# Side-chain chemistry at the interface of a peptidase S24/S26 domain and a designed minibinder

A tryptophan near the C-terminal end of the target is the most distinctive residue of the site studied here: a broad aromatic surface beside a leucine, within reach of a binder's hydrophobic side chains. The target was the conserved region of a Peptidase S24/S26A/S26B protein from Methylococcales, and the binder was a 63-residue minibinder. This family includes self-cleaving repressors related to LexA as well as signal peptidases.

Target sequence: MPVFPFKINTSDDVLCLSPAIAVFKPAQRPVKYRLPLFAGKVSAGFPSPAADYVDKTLDLNDLLVQKPAATFFVRAQGESMLGAGIHPNDILVVDRSLKPMSGKIVICALNGELTVKRLVFDNQQWKLRAENPVYPDFMLTDELELVVWGVVTNVIHAL

Starting binder sequence: MIWVAFPDKNGYLVIYEVRNKEELRAAYEEHLPEAAPELREDIEEFYEAMSEFFEKFPDFFSQ

This is the structural model for those sequences.
Amino acid sequence: MPVFPFKINTSDDVLCLSPAIAVFKPAQRPVKYRLPLFAGKVSAGFPSPAADYVDKTLDLNDLLVQKPAATFFVRAQGESMLGAGIHPNDILVVDRSLKPMSGKIVICALNGELTVKRLVFDNQQWKLRAENPVYPDFMLTDELELVVWGVVTNVIHAL
Amino acid sequence: MIWVAFPDKNGYLVIYEVRNKEELRAAYEEHLPEAAPELREDIEEFYEAMSEFFEKFPDFFSQ
Repeated sequence: MPVFPFKINTSDDVLCLSPAIAVFKPAQRPVKYRLPLFAGKVSAGFPSPAADYVDKTLDLNDLLVQKPAATFFVRAQGESMLGAGIHPNDILVVDRSLKPMSGKIVICALNGELTVKRLVFDNQQWKLRAENPVYPDFMLTDELELVVWGVVTNVIHAL
Repeated sequence: MIWVAFPDKNGYLVIYEVRNKEELRAAYEEHLPEAAPELREDIEEFYEAMSEFFEKFPDFFSQ
């Protein structure tokens, strides 16, 4: 077994490599998911064998991603969005190509801090609303700068 | 850490796990040979936006 190190540069093990030399990149395999899509309603009880037939391939890209060069995923933290079905450690699908309109859940910077809130236009005023009654609405005044980094379109609930 | 999706020339999204601006650049540069030619400008614009995102919030993504 060769013991000569082909160490990958990580934050844990290695000083930053020279900017001119990039020998630390690992081979990464593309992740492609092609899943069956059922044409009919899926029963929670006793699915019929005929109802399990698929009529087309489900591509997770098509289901979760609307514009290909605009999507990233982040792990949710905290409980401010529980009412929207977003739990700690869920994966959020974020689309930068969508307009941040009233009713959309956004990942945004407010006072230099990243947060996830629902954007609401109400009574001639923009608000950031948590989907949790414990958290108050935050009123967006003209003096504040809101930077929207993307619209949350989906939640992937992991184990 | 976040996951960033870049489209390839076969119509699939390639998902890269990135923790900082340097890993994002490495993923972008690794992807370019497989990028869909008609989407290269969109991919570059997306990369530049995400690079700024990592620059402004480095501690959020370092885990």

The tryptophan is the target's W149, and its leucine neighbour is L114. In the starting model, binder residues E52, F53 and F57 lay against W149. A second region was formed by the target's strand T71 to R75, beside which the binder's first strand ran, with W3 and A5 paired to it through backbone hydrogen bonds. Between these regions, the binder's F46 covered the target's A69 to F72 and R96. At the far edge, L13 met N61 and V65, close to the acidic D59 and D62.

Structures and outcomes alike were computed, and no affinity was measured. Each round applied its mutations to the template, the best-predicted design so far, which was replaced only when a variant was predicted to be better.

## 1. D8S, L13W and F57M

With D8S, L13W and F57M, the overall complex seemed, by prediction, far more loosely bound, and the template stayed as it was. In the template, the binder's L13 rested on the target's N61 and V65, and F57 filled a patch made by A109, L114 and W149. D8 had no lasting partner. The variant could not be placed reliably on the target, so its new contacts are unknown. One possible reason is that tryptophan was too bulky for the place leucine had occupied, but the three mutations were not separated.

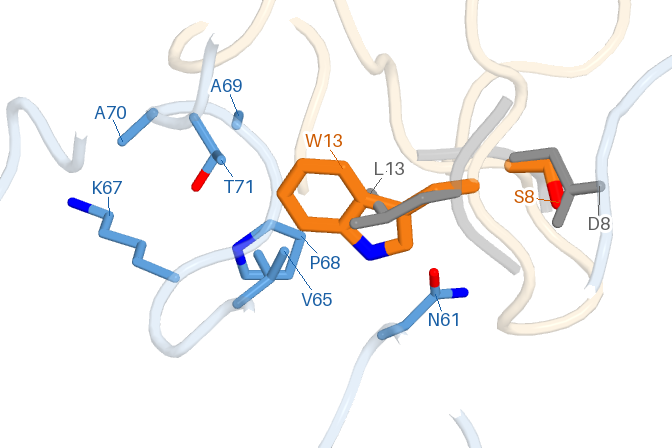
Close-up of L13W and D8S, the variant laid onto the earlier design's pose, with the old side chains gray, the new ones orange and the target's N61, V65, K67, P68, A69, A70 and T71 blue. Dashes in these pictures mark polar contacts in a single prediction; a bond that most other predictions lack is treated as absent in the text.

## 2. Y12F, E30L and E52I

On this prediction, Y12F, E30L and E52I together would make binding no different, and the template was kept. The binder's Y12 had lain against the target's R34, and F12 lost that contact. E30, on the first helix, had only grazed K25 and Q28, and L30 met nothing steadily. I52 still rested on W149, as E52 had. The pose moved somewhat. Presumably the contacts lost were peripheral, while isoleucine could offer W149 a hydrophobic surface in place of glutamate's.

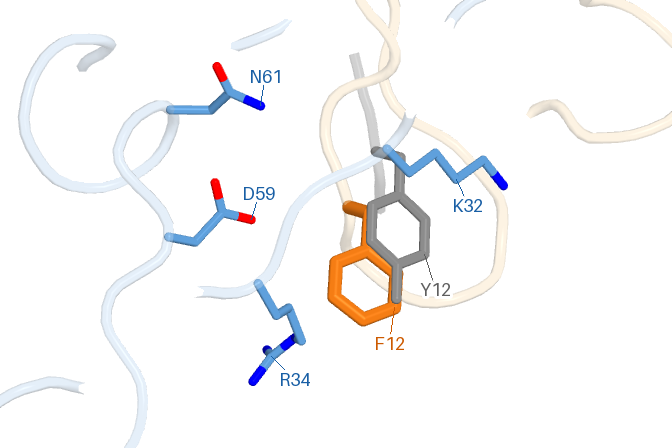
Close-up of Y12F, with the target's K32, R34, D59 and N61.

## 3. D42E, F46G and F53M

Following D42E, F46G and F53M, this binder was predicted to bind the target far less tightly, so the template did not change. F46 had covered the target's A69, A70, T71, F72 and R96 from the binder's second helix, and F53 had lain against F72, L114 and W149. D42 had been marginal, near K67 and A69. No trustworthy placement emerged for the variant. Glycine has no side chain with which to replace the phenylalanine ring at 46, which may explain much of the loss, although F53M changed a second large contact in the same round.

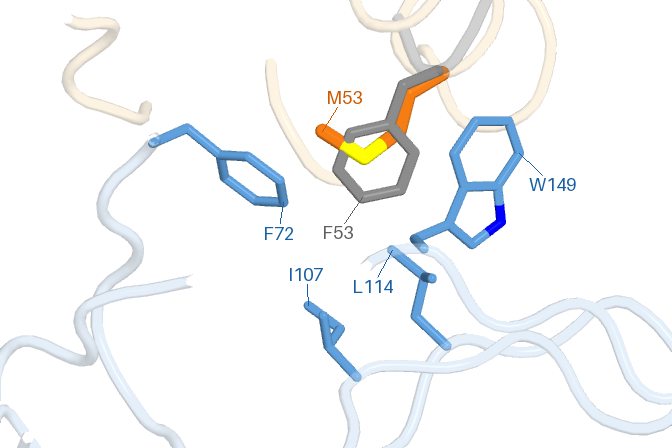
Close-up of F53M, the variant laid onto the earlier design's pose, with the target's F72, I107, L114 and W149.

## 4. F46Y, E52I and F61M

The variant carrying F46Y, E52I and F61M, set against the template, was predicted to be a much weaker binder of the target, and it was set aside. The ring at 46 again faced A69 to F72 and R96 in the template, E52 lay on W149, and F61 only brushed L114. The model gave no dependable pose for the variant. E52I had been tolerated in round 2, in other company. Tyrosine's added hydroxyl may have been hard to accommodate where phenylalanine had been closely packed, but F61M could also have contributed.

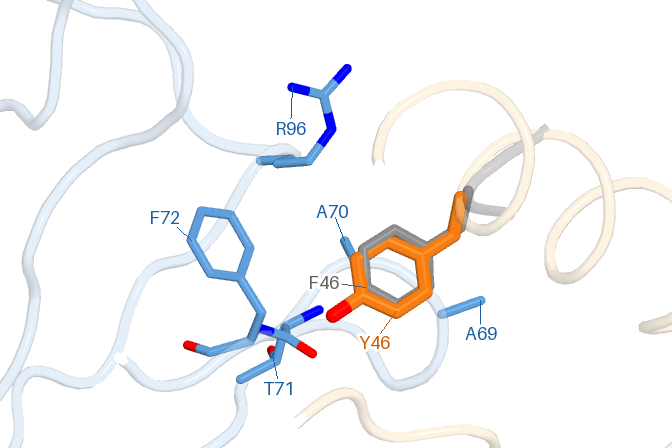
Close-up of F46Y, the variant laid onto the earlier design's pose, with the target's A69, A70, T71, F72 and R96.

## 5. A5S and L13A

A5S and L13A in the binder were together expected to raise affinity for the target by a large margin, and this variant became the new template. S5 kept the backbone pairing with the target's T71. Its side chain also hydrogen-bonded to the backbone of P68 and lay against P68 and T71. At 13, the smaller alanine gave up leucine's packing on N61, but its backbone now hydrogen-bonded to that residue, and it rested on V65 and P68. The pose shifted, bringing the binder's W3 onto R75 and F60 onto V74. A plausible reading is that a small polar residue at 5 and a small residue at 13 allowed a closer fit, with the credit shared between them.

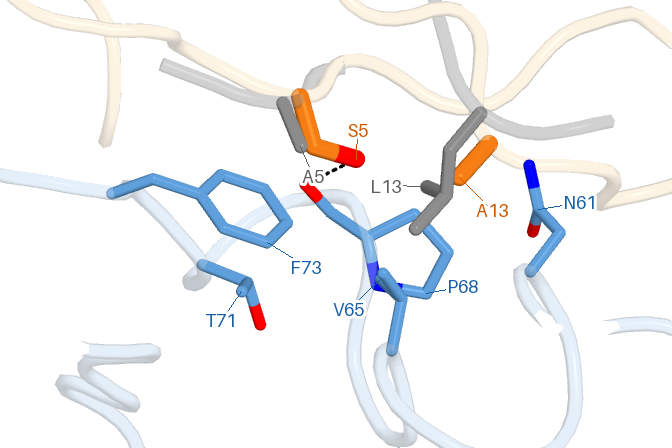
Close-up of L13A and A5S, with the target's N61, V65, P68, T71 and F73.

## 6. Y12Q and A13L

When Y12Q and A13L were modeled in the new template, the complex with the target was predicted to be strongly destabilized, and the variant was dropped. Y12 had lain against the target's K32 and N61, whereas Q12 merely skimmed R34 and N61. L13 regained a hold on N61 alongside V65 and P68, but the backbone hydrogen bond to N61 disappeared. Elsewhere, the binder's S5 lost its packing on P68 and T71, and W3 left R75. A hydrogen bond from the S5 side chain to the backbone of T71 and a salt bridge between D8 and R34 did not compensate. The larger leucine may have disturbed the neighbouring strand contacts, though Y12Q was not tested apart from it.

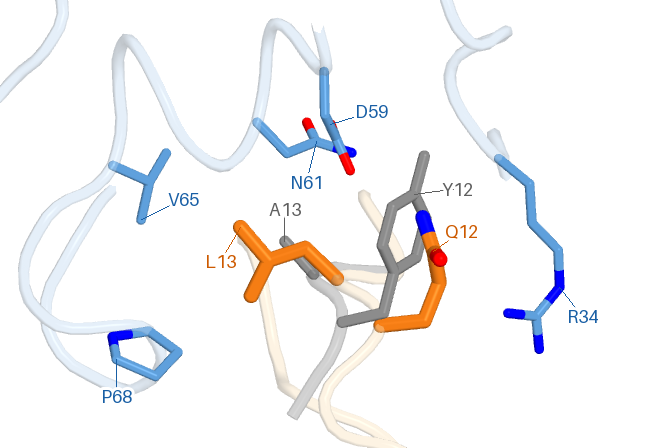
Close-up of A13L and Y12Q, the old binder laid onto the new pose, with the target's R34, D59, N61, V65 and P68.

## 7. S5A and M50F

With S5A and M50F, the overall complex seemed, on the model's estimate, far more loosely bound, and the template was retained. S5 had combined backbone pairing to the target's T71 with a side-chain hydrogen bond to the backbone of P68. M50 had rested on F72. The variant had no reliable pose. Alanine cannot make the serine side chain's hydrogen bond, which probably counted against it. The starting design had nevertheless held a pose with A5, so the bulkier F50 may share the blame.

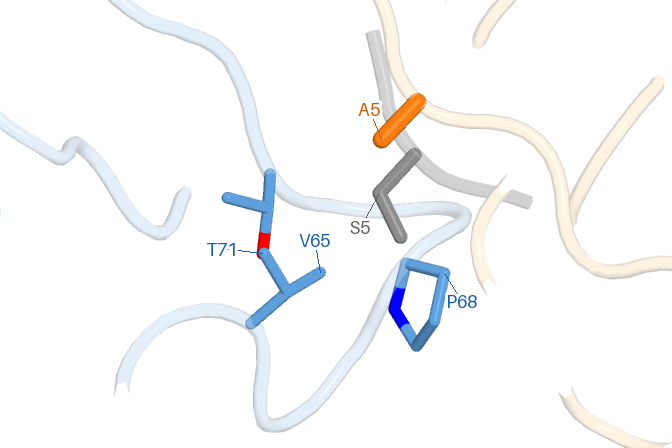
Close-up of S5A, with the target's V65, P68 and T71.

## 8. S5I and R19K

On this prediction, S5I and R19K would make binding much weaker, and neither was carried forward. I5 preserved the backbone pairing with the target's T71 and lay against T71 and F73, but it lost the side-chain hydrogen bond to P68's backbone. The pose moved, and the binder's A13 lost its contacts with N61, V65 and P68. New packing of L39 on P68 and I43 on A69 did not make up for this. Position 19 touched nothing steadily before or after, so the likelier cause was the replacement of a small polar side chain by a larger, nonpolar one at 5.

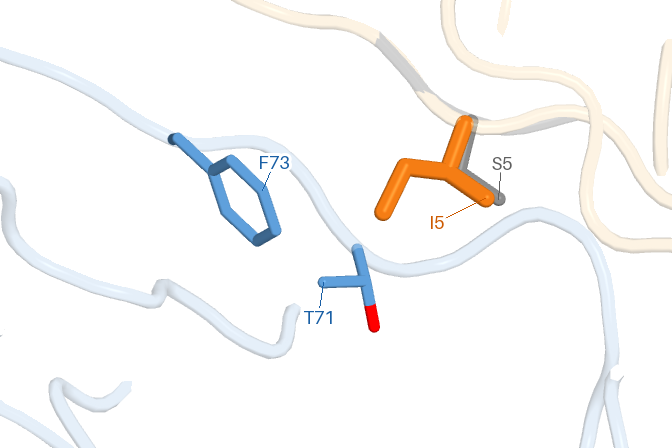
Close-up of S5I, the old binder laid onto the new pose, with the target's T71 and F73.

## 9. F53L and F57Y

Following F53L and F57Y, this binder was predicted to bind the target about as tightly as the template, which therefore remained in place. L53 rested on the same target residues as F53 had: F72, L114 and W149. Y57 kept A109, L114 and W149 and added G112. The shifted pose cost a hydrogen bond between the binder's E52 and the target's N9, as well as F60's contact with V74, while F61 settled on L114. It seems that leucine was hydrophobic enough for position 53, and that tyrosine preserved the aromatic character of 57.

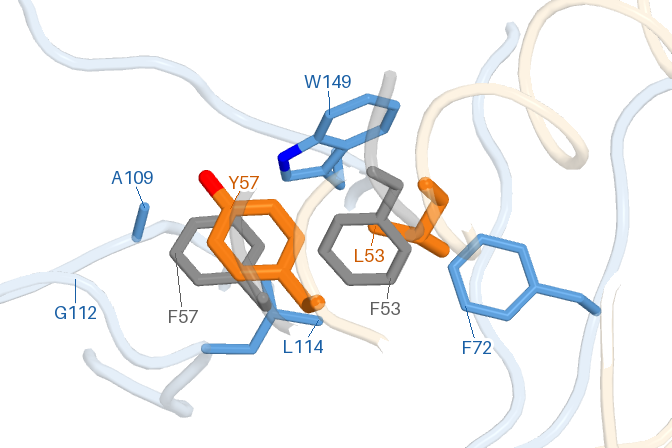
Close-up of F57Y and F53L, with the target's F72, A109, G112, L114 and W149.

## 10. Y12R, F53M and F60V

The variant with Y12R, F53M and F60V, set against the template, was predicted to be a stronger binder of the target, by a plain margin, and it became the template. R12 left K32, kept its packing on N61 and formed salt bridges with the target's D59 and D62. M53 stayed on F72 and W149 but released L114, and V60 gave up V74 and only grazed L114. The binder's F61 now covered L114, D8 paired with R34, and Y16 reached P30, while W3 lost R75. The attraction between arginine and two acidic residues is the simplest explanation, but the three mutations arrived together.

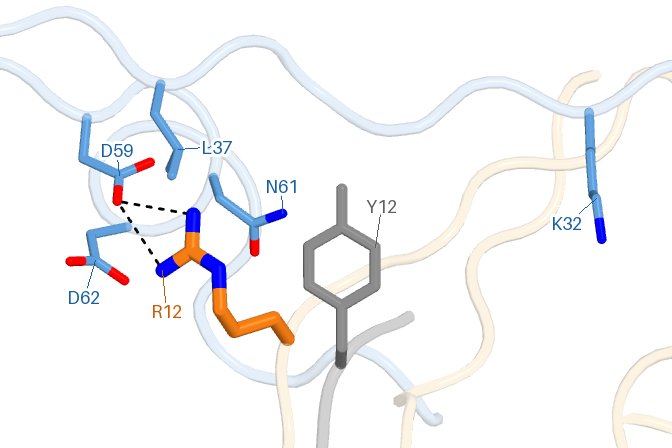
Close-up of Y12R, with the target's K32, L37, D59, N61 and D62.

## 11. E17F, E23D and E45R

E17F, E23D and E45R in the binder were expected to lower affinity for the target severely, and the template was left unchanged. E17 had paired backbone to backbone with the target's V31 and lain against V31 and Y33. F17 instead brushed I21, A22 and V23. Position 23 lost a faint contact with P30, and 45 had no steady partner in either model. As the pose shifted, the binder's R12 lost N61 and came near the like-charged K32, D8 lost its salt bridge with R34, and A13 lost its backbone hydrogen bond to N61. The large aromatic residue at 17 may have upset the strand pairing, though this was not isolated.

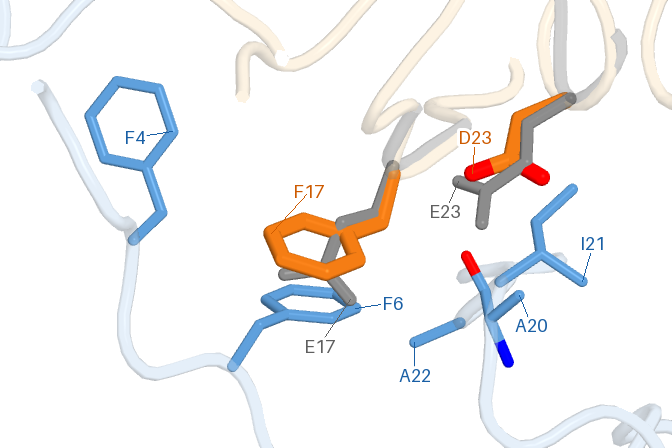
Close-up of E17F and E23D, the old binder laid onto the new pose, with the target's F4, F6, A20, I21 and A22.

## 12. R12H, I15M and M53L

When R12H, I15M and M53L were modeled, the complex with the target was predicted to be destabilized, plainly though not drastically, and the mutations were not kept. H12 lost the salt bridges to D59 and D62 and merely skirted K32 and D62. I15 had paired with Y33 through its backbone and packed against Y33, L35 and F73, whereas M15 held only F73. L53 exchanged F72 for L114 while staying on W149. Elsewhere, D8 lost R34 and Y16 lost P30 and K32, against small gains by A13, V14 and E30. Losing arginine's charge beside two acidic residues probably mattered, but I15M also removed contacts.

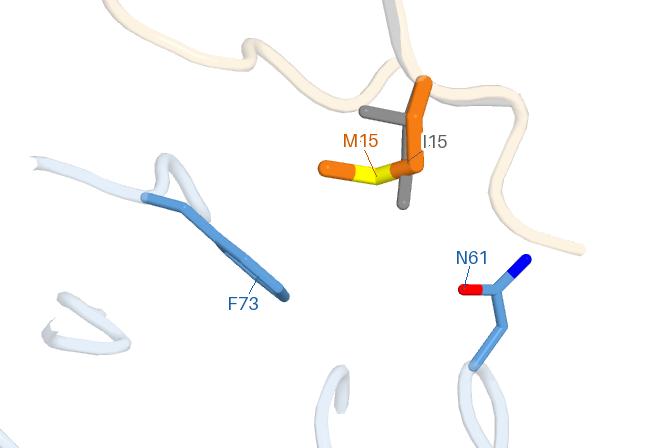
Close-up of I15M, the old binder laid onto the new pose, with the target's N61 and F73.

## 13. M1P and F46H

With M1P and F46H, the overall complex seemed, by prediction, more tightly bound, by a plain margin, and the variant became the template. Position 1 touched nothing steadily before or after. H46 kept the target's A69, A70, T71 and R96, released F72, and added hydrogen bonds to the backbone of T71 and to R96. The binder's A49 also came to rest on R96, although D8 lost its salt bridge with R34 and Y16 lost P30. Histidine probably helped by remaining aromatic while offering polar groups, a reading supported, but not proved, by the lack of contact at position 1.

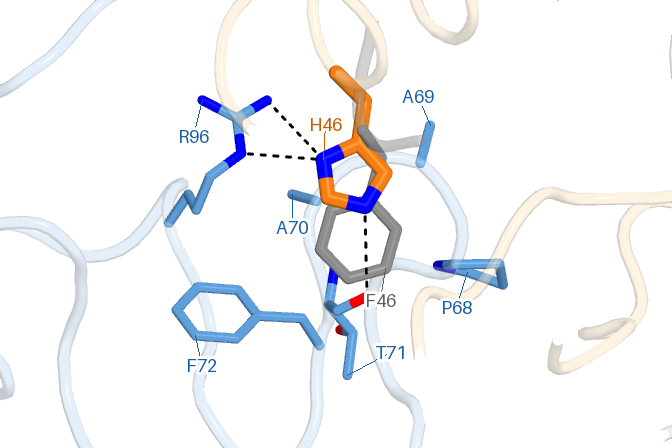
Close-up of F46H, with the target's P68, A69, A70, T71, F72 and R96.

## 14. R25F and E45H

On this prediction, R25F and E45H would make binding far weaker, and the template was kept. R25 had no steady contact with the target, and E45 only grazed T10 and R96. The variant could not be placed with any assurance. Replacing glutamate removed a negative charge near the target's R96, which may have been unhelpful, but such slight contacts do not explain so large a predicted loss.

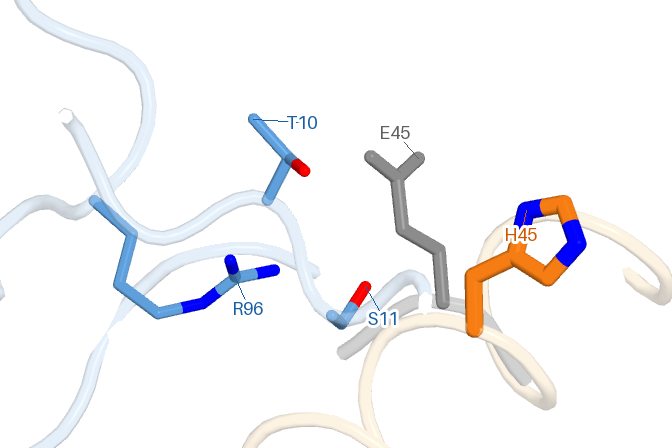
Close-up of E45H, the variant laid onto the earlier design's pose, with the target's T10, S11 and R96.

## 15. E22I and A27G

Following E22I and A27G, this binder was predicted to bind the target about as tightly as the template, and no change was adopted. Both positions sat on the binder's first helix, and neither touched the target steadily before or after. The pose shifted enough for W3 to lose I91, without a clear predicted penalty. The likely reason for the neutral result is that both side chains lay outside the interface.

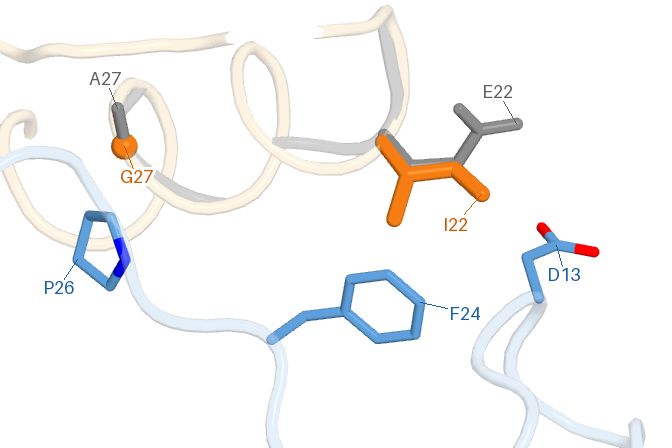
Close-up of E22I and A27G, the old binder laid onto the new pose, with the target's D13, F24 and P26.

## 16. R25N and S51N

The variant with R25N and S51N, set against the template, was predicted to be an equivalent binder of the target, so the template stood. Position 25 on the first helix and position 51 on the second had no steady target contact in either model, despite a shift in pose. Replacing arginine's charge at 25 apparently cost nothing, which fits a residue without a target partner.

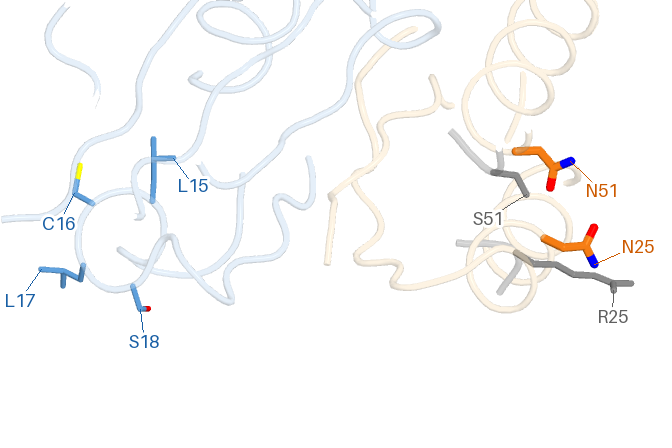
Close-up of R25N and S51N, with the target's L15, C16, L17 and S18.

## 17. E23Q, A27M and E30H

E23Q, A27M and E30H in the binder were expected to leave affinity for the target essentially intact, and the template was again retained. All three first-helix positions lacked steady target contacts before and after. The pose shifted and A13 gained packing on N61, with no clear predicted benefit. Changes of charge and size were probably tolerated because these side chains did not take part in binding.

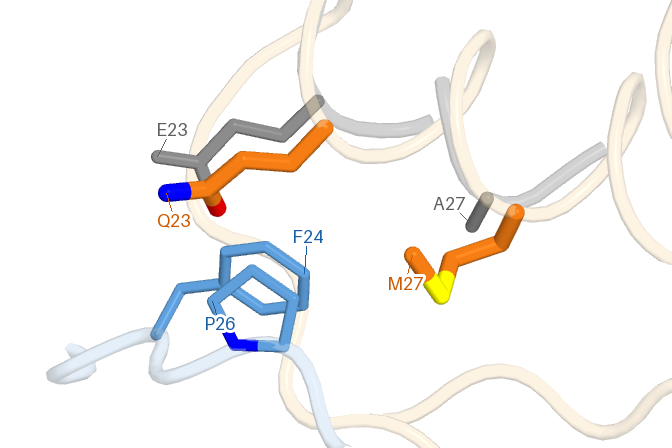
Close-up of E23Q and A27M, the old binder laid onto the new pose, with the target's F24 and P26.

## The final design

The template from round 13 was the overall best, and it was predicted to bind far more strongly than the starting design. It carried M1P, A5S, Y12R, L13A, F46H, F53M and F60V.

Final binder sequence: PIWVSFPDKNGRAVIYEVRNKEELRAAYEEHLPEAAPELREDIEEHYEAMSEMFEKFPDVFSQ

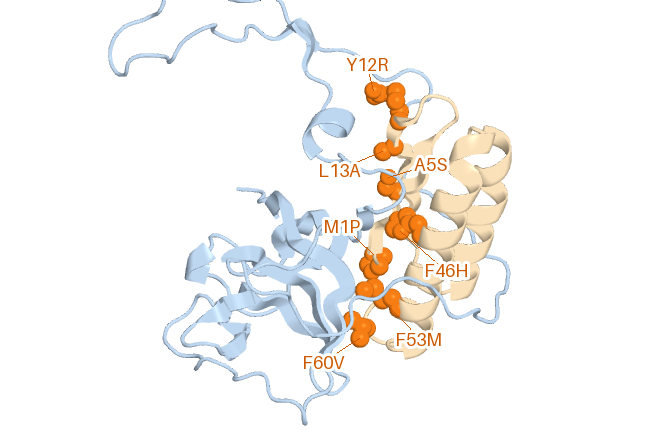
The whole final complex, with the target pale blue, the binder pale orange and the side chains that differ from the start shown as orange spheres.

## What this target wants from a binder

The predictions favored a first strand that paired with the target's T71 and F73, with W3 on F73 and I91. At position 5 they favored serine, small enough to fit and able to hydrogen-bond to the backbone of P68. Alanine and isoleucine there both appeared in much weaker variants, each with a companion mutation. Position 13 seemed to want a small residue: alanine entered with a large predicted gain, and leucine's return coincided with a large loss.

Position 12 favored arginine, facing the acidic D59 and D62. Glutamine and histidine appeared in weaker combinations, while phenylalanine had been neutral in place of the original tyrosine. Position 46 favored histidine, an aromatic residue that could also hydrogen-bond to T71 and R96. Glycine and tyrosine there accompanied severe predicted losses, though never alone.

Around W149, the predictions favored hydrophobic cover. Position 53 accepted phenylalanine, leucine or methionine in at least one competitive design, and 57 accepted phenylalanine or tyrosine, while methionine at 57 was seen only in a failed combination. The strand residues I15 and E17 were best left alone, since the variants that changed them lost contacts and were predicted to be weaker.

Substitutions at 22, 23, 27 and 30 on the first helix were mostly neutral, so that surface offered little to gain. Lack of contact was no guarantee of safety, however: R25N was tolerated, yet R25F with E45H was not, and the contacts do not show why. The main things to avoid were excess bulk at 5 and 13, loss of the positive charge at 12, and an empty place at 46.